# Mutating a nanobody against a lipocalin-like protein

The target is a lipocalin-like domain-containing protein from Zavarzinia, possibly one domain of it.

Target sequence: MFAALGLALLASTGPASADQRVEGRWSLDVEATVAAARESGVPPEGIAQMQQELAPMAKGFFMTFKGKRLEVVAGPDTTNCDWTWGKYDIVLPSKCLDQTGKPNDLDPEREAIAMVDGRLHLLDKPSKLSLILQRQ

Starting nanobody, numbered sequentially: QVQLVESGGGLVQAGGSLRLSCAASGITFSIYTMGWYRQAPGKERELVAGILSLFGITYYADSVKGRFTISRDNAKNTVYLQMNSLKPEDTAVYYCAATLSGSVAEYYWGQGTQVTVSS

Structure prediction before any mutation:
């Protein structure tokens, strides 16, 4: 094959493919999540119950985008995925593995992740309720 | 229609363990959350632990964190509460609760199962 030029060509190596819209650590925005639930028609008693559950949930749930990787912490469990953009600012995780190396992929018939107005929305399709995350 | 049936309660000595089960039946919509609440005599019902279908997120009251573990078997629409290092303060009626995806924030409750922790 071709002899190398013998010159160490500088490969253009910018930062790993960080996407500035999602890069970083995202945590549950309890106030925004409650507001969205109220808008979806959840009555005051349900809102109060949801707030009781969301507070401890917020302490243990995070999503972290680092380059082409996504890590999801859900209480004691951790899942690591590849990810890419789909249509309409949807985040498409793939090849998700839990901390023991077992598959733990998103169910696209039930769940979606989308960027909406600078916040990540984790949509439960059957209920139309979302968890809303904000960047730390 | 929707029924939540708890089992696994009983009498146990402090430091012991119990495993509660809750099976859901009569469901025409998918489950959004399932979890456990408890009520001791003269006290308000309080959250113990829950699990959200979305990403399998679990959450725990501070008083049980590290001692109790919630898990689910989606094929059976069943959740479990493994209760370790039990204390007399854990004595209560434990209620299974669920919300369904088609029923915006409506909570369904089981009949409850008694857990008694003696010293």
């Amino acid at each position: 094959m071709f002899a190398a030029l013998g010159l160490a060509l500088l490969a253009s190596t910018g930062p790993a493919s960080a996407d500035q819209r999602v890069e970083g650590r995202w945590s549950l925005d309890v106030e925004a999540t409650v507001a969205a639930a109220r808008e979806s028609g959840v009555p005051p008693e349900g809102i109060a119950q949801m707030q009781q559950e969301l507070a401890p949930m917020a302490k243990g749930f995070f999503m972290t985008f680092k380059g082409k990787r996504l890590e999801v912490v859900a209480g004691p469990d951790t899942t690591n995925c590849d990810w890419t953009w789909g249509k309409y600012d949807i985040v498409l995780p793939s090849k998700c593995l839990d901390q023991t190396g077992k598959p733990n992929d998103l169910d696209p018939e039930r769940e979606a992740i989308a960027m909406v107005d600078g916040r990540l929305h984790l949509l439960d399709k059957p209920s139309k309720l979302s968890l809303i995350l904000q960047r730390q | 229609q929707v029924q939540l049936v708890e089992s696994g309660g009983g009498l146990v000595q402090a430091g012991g363990s119990l495993r509660l089960s809750c099976a859901a039946s009569g469901i025409t919509f998918s489950i959004y959350t399932m979890g456990w609440y408890r009520q001791a005599p003269g006290k308000e019902r309080e959250l113990v632990a829950g699990i959200l279908s979305l990403f399998g997120i679990t959450y725990y009251a501070d008083s049980v964190k590290g001692r109790f573990t919630i898990s689910r078997d989606n094929a059976k629409n069943t959740v479990y509460l493994q209760m370790n290092s039990l204390k007399p303060e854990d004595t209560a009626v434990y209620y299974c609760a669920a919300t369904l995806s088609g029923s915006v924030a409506e909570y369904y409750w089981g009949q409850g199962t008694q857990v008694t922790v003696s010293s």

All structures and effects on binding described here are computed, not measured.

## Step 1: Tyr32Phe and Tyr107Leu

The nanobody's tyrosine 32 changes to phenylalanine and tyrosine 107 to leucine. Tyr32 rests against target Asp124, while Tyr107 touches target Gln49 and hydrogen-bonds to Glu53.

The pair is predicted to weaken binding greatly. Phe32 has no stable partner, and Leu107 keeps only Gln49. Both positions lose a hydroxyl near a target carboxylate, so either could be responsible.

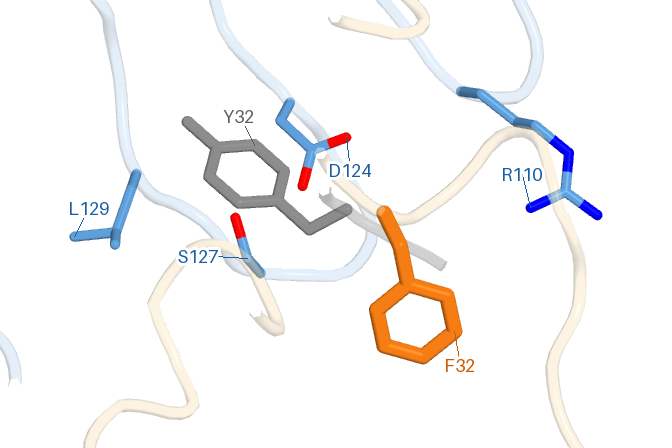
Tyr32Phe near target Arg110, Asp124, Ser127 and Leu129, with the old side chain gray, the new one orange and target residues blue. The close-ups each come from a single predicted structure, whose polar contacts are dashed; a bond that most other predictions lack is treated as absent in the text.

## Step 2: Tyr107Glu

This step mutates only tyrosine 107 to glutamate, replacing the ring beside target Gln49 and Glu53.

The calculation strongly disfavors it and finds no reliable binding arrangement. There are no contacts to interpret, but a carboxylate here would plausibly repel Glu53.

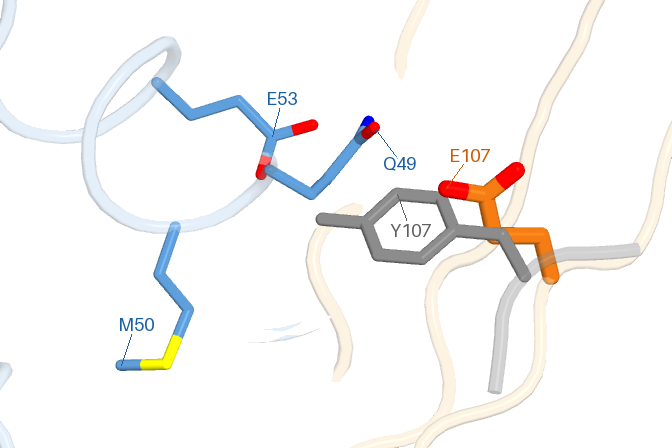
Tyr107Glu with target Gln49, Met50 and Glu53.

## Step 3: Val104Ile and Ala105Gly

In CDR3, valine 104 goes to isoleucine and alanine 105 to glycine. Val104 contacts target Val42, and Ala105 grazes Val42 and Gly46.

Together they are predicted to be beneficial, giving a new current lead. Ile104 keeps Val42 and also reaches Leu129, while Gly105 remains peripheral. The extra carbon may fill a hydrophobic gap, although glycine could contribute by letting the loop adjust.

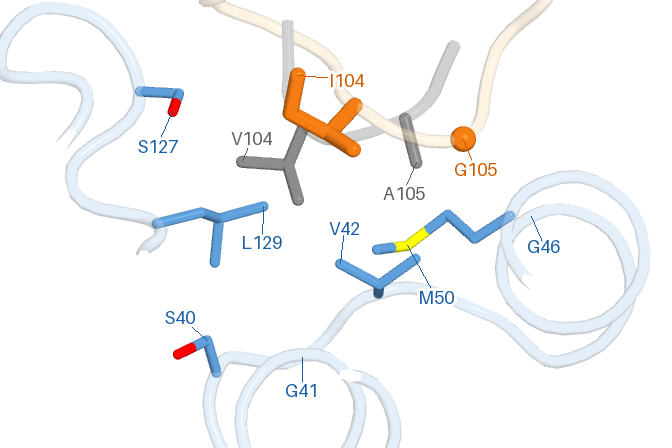
Val104Ile and Ala105Gly with target Val42, Gly46, Met50, Ser127 and Leu129.

## Step 4: Ile104Thr

Next comes isoleucine 104 to threonine, at the side chain touching target Val42 and Leu129.

Binding is predicted to weaken, so isoleucine stays. Thr104 only skims target Gly41, Val42 and Pro43. It is probably too short and polar for this greasy patch.

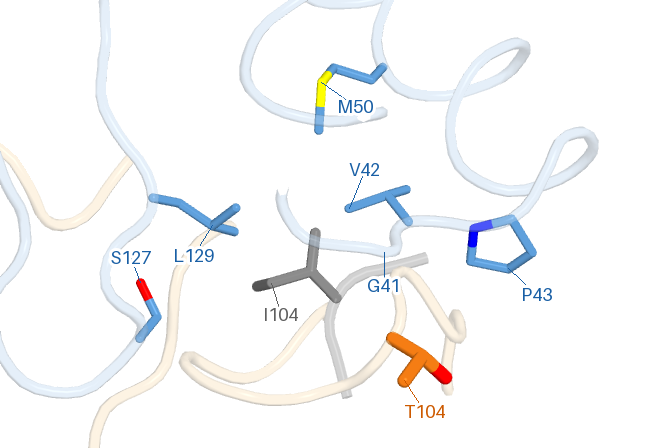
Ile104Thr with target Gly41, Val42, Pro43 and Leu129.

## Step 5: Phe29Asp

CDR1 changes from phenylalanine 29 to aspartate. Phe29 makes no lasting contact with the target.

The calculation favors this mutation, and it joins the current lead. Asp29 has no stable target partner either, so the contacts do not explain the gain.

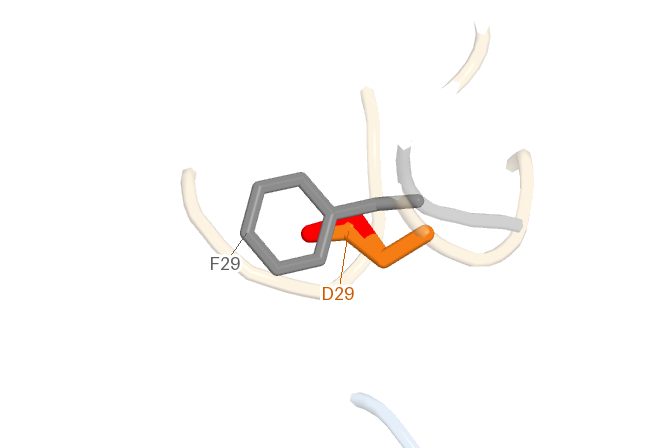
Phe29Asp, with no target residue near enough to draw.

## Step 6: Ser101Trp and Tyr107Asn

This step takes serine 101 to tryptophan and tyrosine 107 to asparagine. Ser101 lies against target Pro126 and Ser127, and Tyr107 bridges target Gln49 and Glu53.

The combination is predicted to be deleterious and is dropped. Trp101 meets target Asp124, Ser127 and Leu129, while the nanobody's Ile104 loses Leu129. Asn107 hydrogen-bonds to Gln49 but no longer reaches Glu53. Crowding by tryptophan and the missing Glu53 bond are both possible causes.

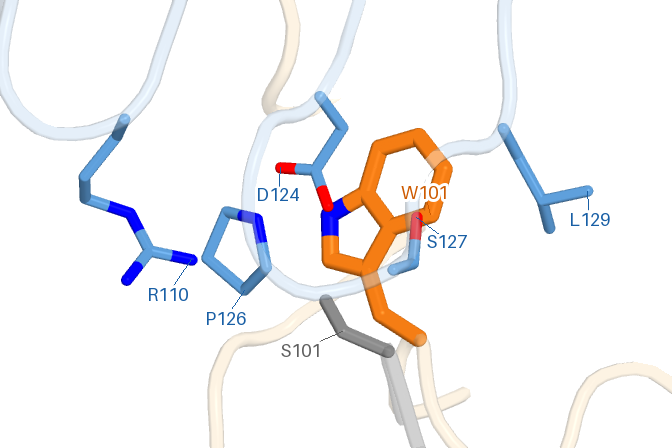
Ser101Trp with target Asp124, Pro126, Ser127 and Leu129.

## Step 7: Tyr59Asp

In CDR2, the mutation is tyrosine 59 to aspartate. The ring covers Glu53, Pro56 and Met57 on a target helix.

The calculation disfavors it, leaving the current lead unchanged. Asp59 retains Pro56 and Met57 but not Glu53. The nanobody also loses Tyr37's hydrogen bond to Glu53 and Asp62's salt bridge to target Lys59. A short acid seems to unsettle this already acidic spot.

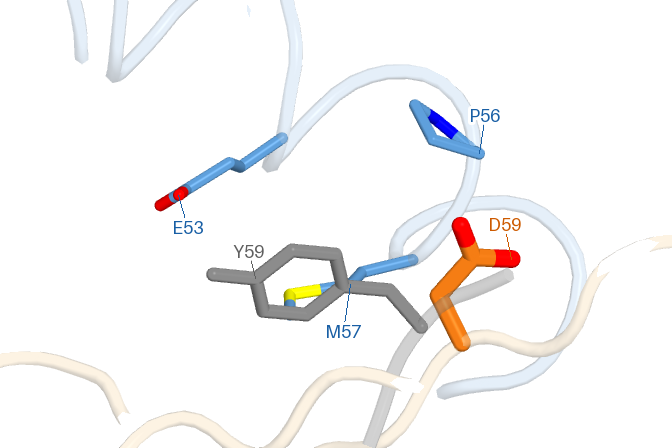
Tyr59Asp with target Glu53, Pro56 and Met57.

## Step 8: Ser53Thr and Phe55Tyr

Here serine 53 changes to threonine and phenylalanine 55 to tyrosine. Ser53 brushes target Glu111. Phe55 nestles among target Phe61, Val72, Leu106, Ile113 and Leu122, its backbone hydrogen-bonded to Glu111.

The predicted effect is neutral, and neither is kept. Thr53 contacts target Arg110, as does the backbone of nanobody Ile31, while Tyr55 gives up Val72 and the Glu111 bond. Gains and losses may cancel.

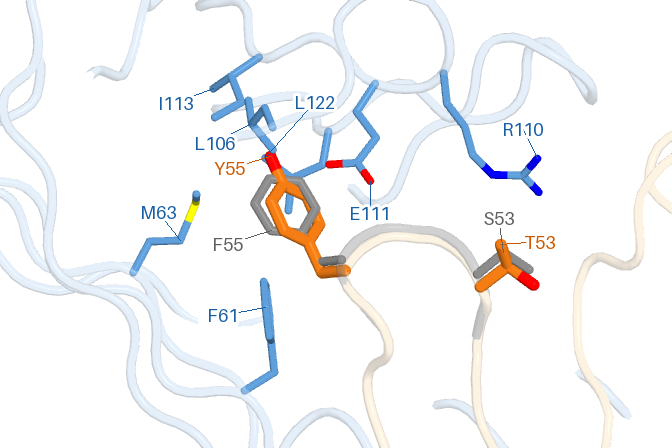
Ser53Thr and Phe55Tyr with target Phe61, Leu106, Arg110, Glu111, Ile113 and Leu122.

## Step 9: Phe55Tyr

Now phenylalanine 55 to tyrosine is tested alone, in the same hydrophobic pocket of the target.

Predicted binding is essentially unchanged, so phenylalanine remains. Tyr55 touches target Phe61, Val72, Leu106 and Leu122 but loses Ile113 and the Glu111 bond. The pocket apparently tolerates a hydroxyl without rewarding it.

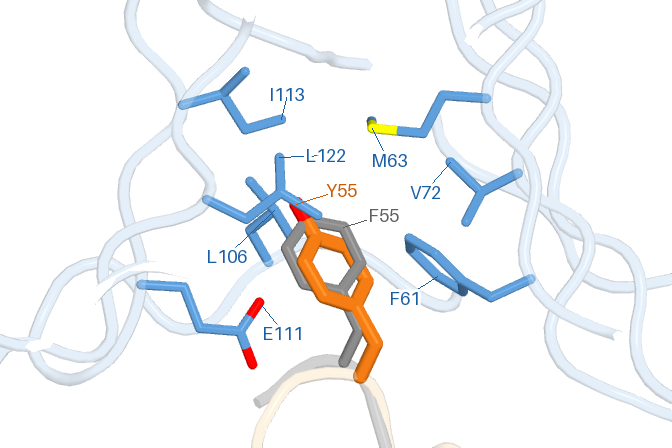
Phe55Tyr with target Phe61, Val72, Leu106, Glu111, Ile113 and Leu122.

## Step 10: Leu52Tyr and Leu54Ile

CDR2 receives leucine 52 to tyrosine and leucine 54 to isoleucine. Leu52 touches target Met57 and Leu131; Leu54 touches target Glu111, Leu122, Asp124 and Leu131.

The pair is predicted to strengthen binding and enters the current lead. Tyr52 keeps both partners, while Ile54 trades Asp124 and Leu131 for Leu106. The nanobody's Thr33 gains a hydrogen bond to target Glu53, and Tyr37 one to the Gln49 backbone, although Phe55 loses Glu111 and Leu122. The mutations may jointly seat the nanobody better against the helix.

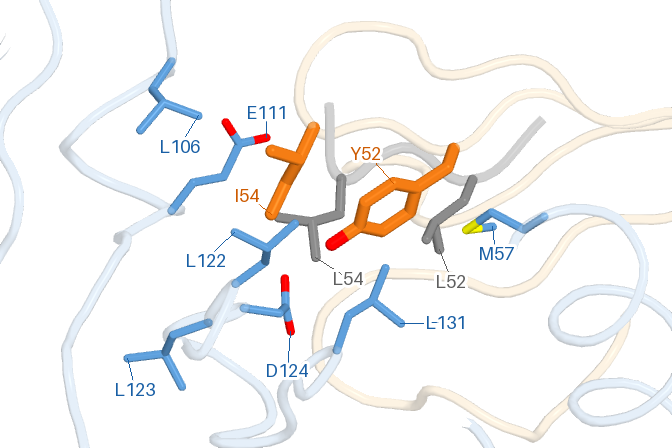
Leu52Tyr and Leu54Ile with target Met57, Leu106, Glu111, Leu122 and Leu131.

## Step 11: Ser30Arg and Gly102Ser

This step mutates serine 30 to arginine and glycine 102 to serine. Ser30 hydrogen-bonds to target Arg110, and Gly102 lightly touches target Asp124, Pro126 and Ser127.

The calculation shows no clear preference, and the current lead stands. Arg30 forms salt bridges with target Glu111 and Asp124, while Ser102 has no consistent contact. Losses elsewhere, including nanobody Tyr37's bond to the Gln49 backbone, may offset the new charge pairs.

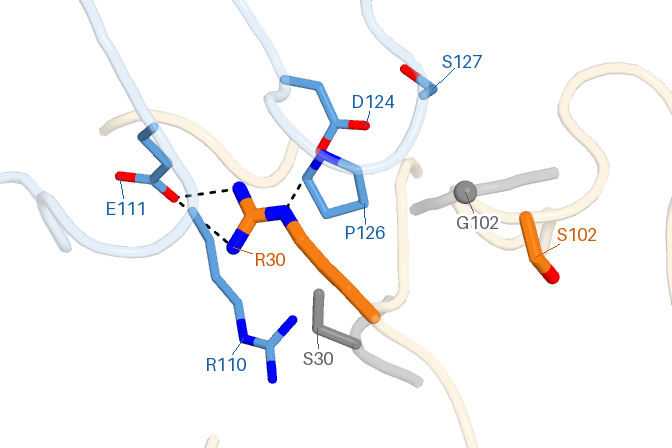
Ser30Arg and Gly102Ser with target Arg110, Glu111, Asp124, Pro126 and Ser127.

## Step 12: Thr33Val and Tyr52Leu

The mutations are threonine 33 to valine and tyrosine 52 to leucine. Thr33 hydrogen-bonds to target Glu53, and Tyr52 spans target Met57 and Leu131.

Weaker binding is predicted, so both are discarded. Val33, similar in shape to threonine but lacking its hydroxyl, only grazes Glu53. Leu52 holds Met57 alone. Either loss could account for the result.

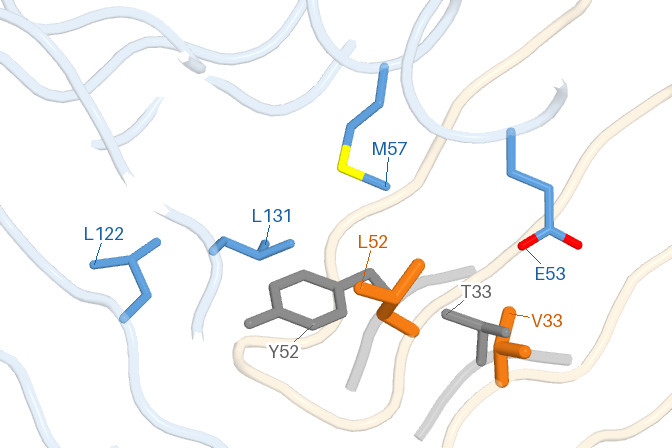
Thr33Val and Tyr52Leu with target Glu53, Met57 and Leu131.

## Step 13: Gly105Asp

A single mutation takes glycine 105 to aspartate, where CDR3 passes lightly over target Val42 and Gly46.

It is predicted to be strongly deleterious and is not retained. Asp105 presses on target Pro43, and the nanobody loses hydrogen bonds from Thr33 to Glu53 and from Tyr37 to the Gln49 backbone. A side chain this large may push the helix away.

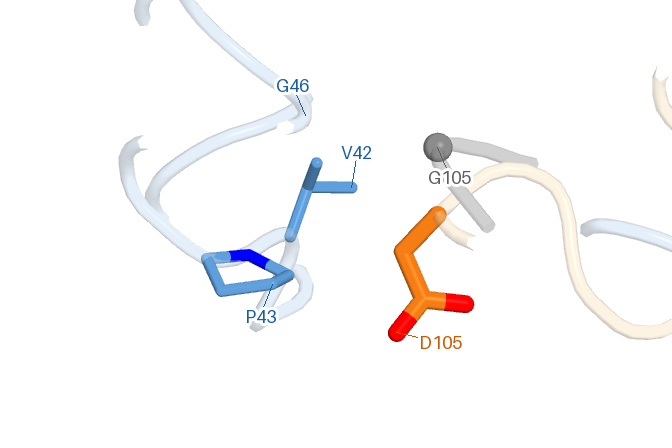
Gly105Asp with target Val42, Pro43 and Gly46.

## Step 14: Thr33Glu and Tyr59Glu

This step changes threonine 33 to glutamate and tyrosine 59 to glutamate. Both nanobody residues contact target Glu53, and Tyr59 also covers Pro56 and Met57.

The calculation strongly disfavors the pair, which is dropped. Glu33 sits close to the like-charged Glu53, Glu59 makes only faint contact, and the nanobody shifts position. Repulsion and the lost ring probably both contribute.

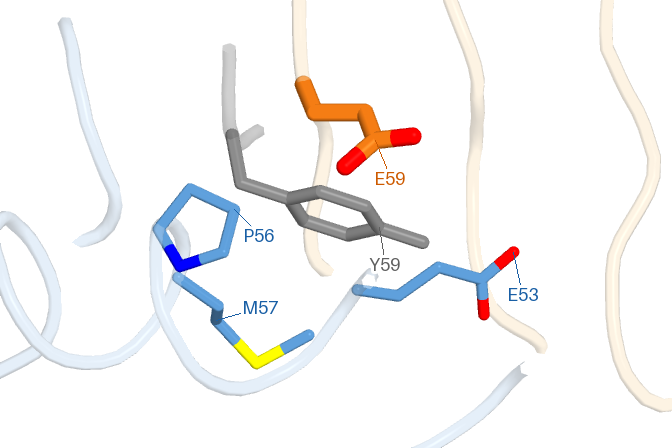
Tyr59Glu with target Glu53, Pro56 and Met57.

## Step 15: Gly102Asp and Ile104Trp

CDR3 receives glycine 102 to aspartate and isoleucine 104 to tryptophan. Gly102 skims target Asp124, Pro126 and Ser127. In the current lead, Ile104 contacts target Met50, Asp124, Ser127 and Leu129.

Predicted binding weakens sharply, and neither is carried forward. Asp102 finds no stable partner. Trp104 touches Val42, Ser127 and Leu129 but loses Met50 and Asp124. The ring may be too bulky, or the new acid unwelcome near Asp124.

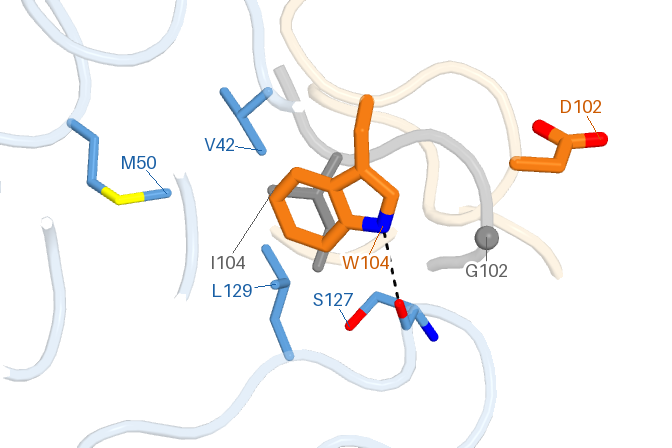
Gly102Asp and Ile104Trp with target Val42, Met50, Ser127 and Leu129, the old binder overlaid on the new pose.

## Step 16: Tyr59Arg and Tyr107Phe

Here tyrosine 59 goes to arginine and tyrosine 107 to phenylalanine. Tyr59 lies across target Glu53, Pro56 and Met57, while Tyr107 touches target Gln49 and hydrogen-bonds to Glu53.

The pair is predicted to weaken binding substantially, so both tyrosines stay. Arg59 forms a salt bridge with Glu53 but leaves Pro56 and Met57, and Phe107 keeps only Gln49. The nanobody's Thr33 also loses its bond to Glu53, and Tyr37 its bonds to Gln49. One charge pair apparently cannot replace this network.

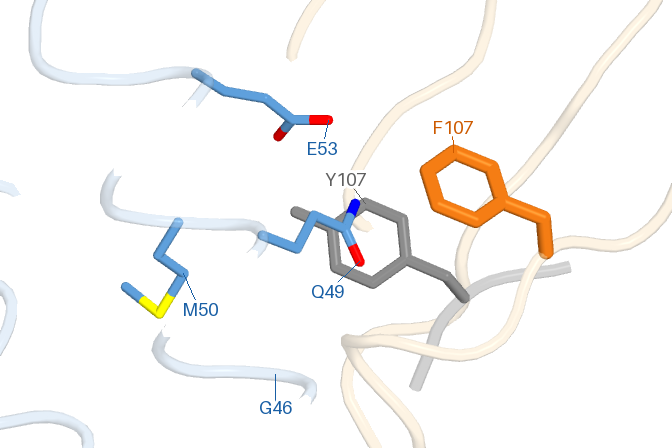
Tyr107Phe with target Gly46, Gln49, Met50 and Glu53.

## Step 17: Ile54Tyr

The mutation is isoleucine 54 to tyrosine, at a side chain lodged among target Leu106, Glu111 and Leu122.

The calculation disfavors it, and Ile54 remains. Tyr54 keeps Glu111 but exchanges both leucines for Arg110, Leu123, Asp124 and Leu131. The nanobody shifts, and its Phe55 loses target Val72. The larger ring seems to gain partners at the expense of overall fit.

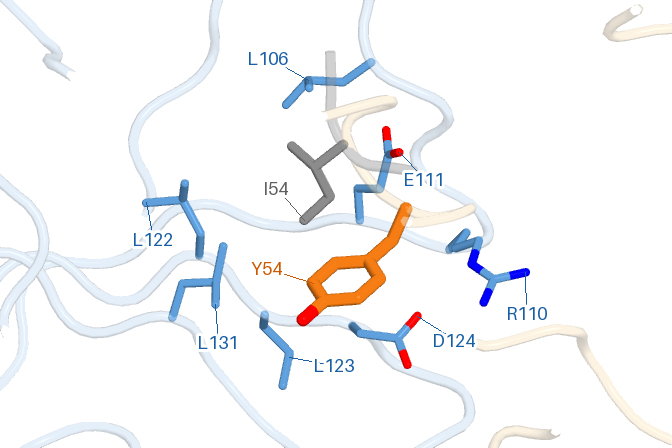
Ile54Tyr with target Leu106, Arg110, Glu111, Leu122, Leu123, Asp124 and Leu131.

## Step 18: Thr33Ile and Gly105Leu

This step takes threonine 33 to isoleucine and glycine 105 to leucine. Thr33 hydrogen-bonds to target Glu53, and Gly105 brushes target Val42 and Gly46.

A strongly deleterious effect is predicted, and the current lead is kept. Ile33 touches Glu53 but cannot hydrogen-bond through its side chain. Leu105 meets target Pro43, as aspartate did, which suggests crowding, though its share cannot be separated from that of Ile33.

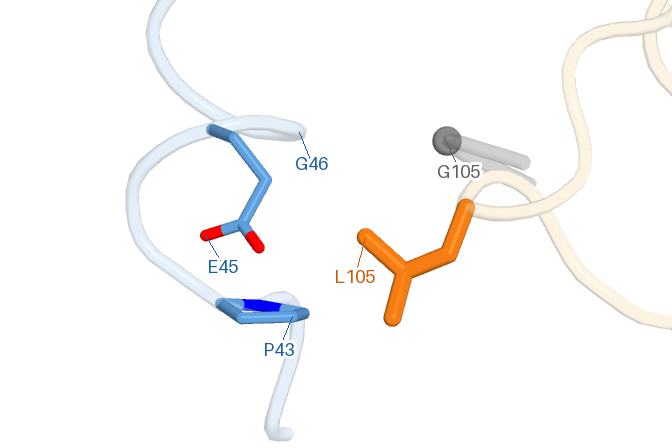
Gly105Leu with target Pro43, Glu45 and Gly46, the old binder overlaid on the new pose.

## The final design and what the target wants

The best design is the one from step 10, carrying Phe29Asp, Leu52Tyr, Leu54Ile, Val104Ile and Ala105Gly. Its interface is confidently modelled, and it is predicted to bind far better than the starting nanobody.

Final sequence: QVQLVESGGGLVQAGGSLRLSCAASGITDSIYTMGWYRQAPGKERELVAGIYSIFGITYYADSVKGRFTISRDNAKNTVYLQMNSLKPEDTAVYYCAATLSGSIGEYYWGQGTQVTVSS

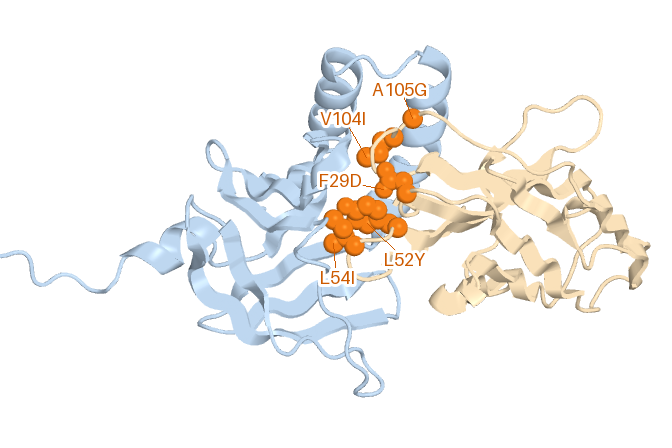
The final complex, with the target pale blue, the nanobody pale orange and side chains that differ from the start as orange spheres.

Around target Gln49 and Glu53, the predictions favor uncharged hydrogen-bond donors. The nanobody's Thr33, Tyr37 and Tyr107 all bond to Glu53, while Tyr59 covers the adjoining Pro56 and Met57. Every variant replacing residue 33, 59 or 107 is disfavored, although most carry two mutations.

On the target's hydrophobic surfaces, the predictions favor well-fitted nonpolar groups. The nanobody's Tyr52 spans Met57 and Leu131, Ile54 meets Leu106 and Leu122, and an aromatic ring at 55 sits by Val72 and Leu106. Ile104 lies against Met50 and Leu129, with a tiny residue beside it at 105. Aspartate is favored at 29, for reasons the contacts leave open.

The calculations argue against acids facing target Glu53, a small polar residue at 104, and added bulk at 54, 105 and possibly 104. New salt bridges bring no predicted gain in the variants that form them, where existing contacts are lost at the same time.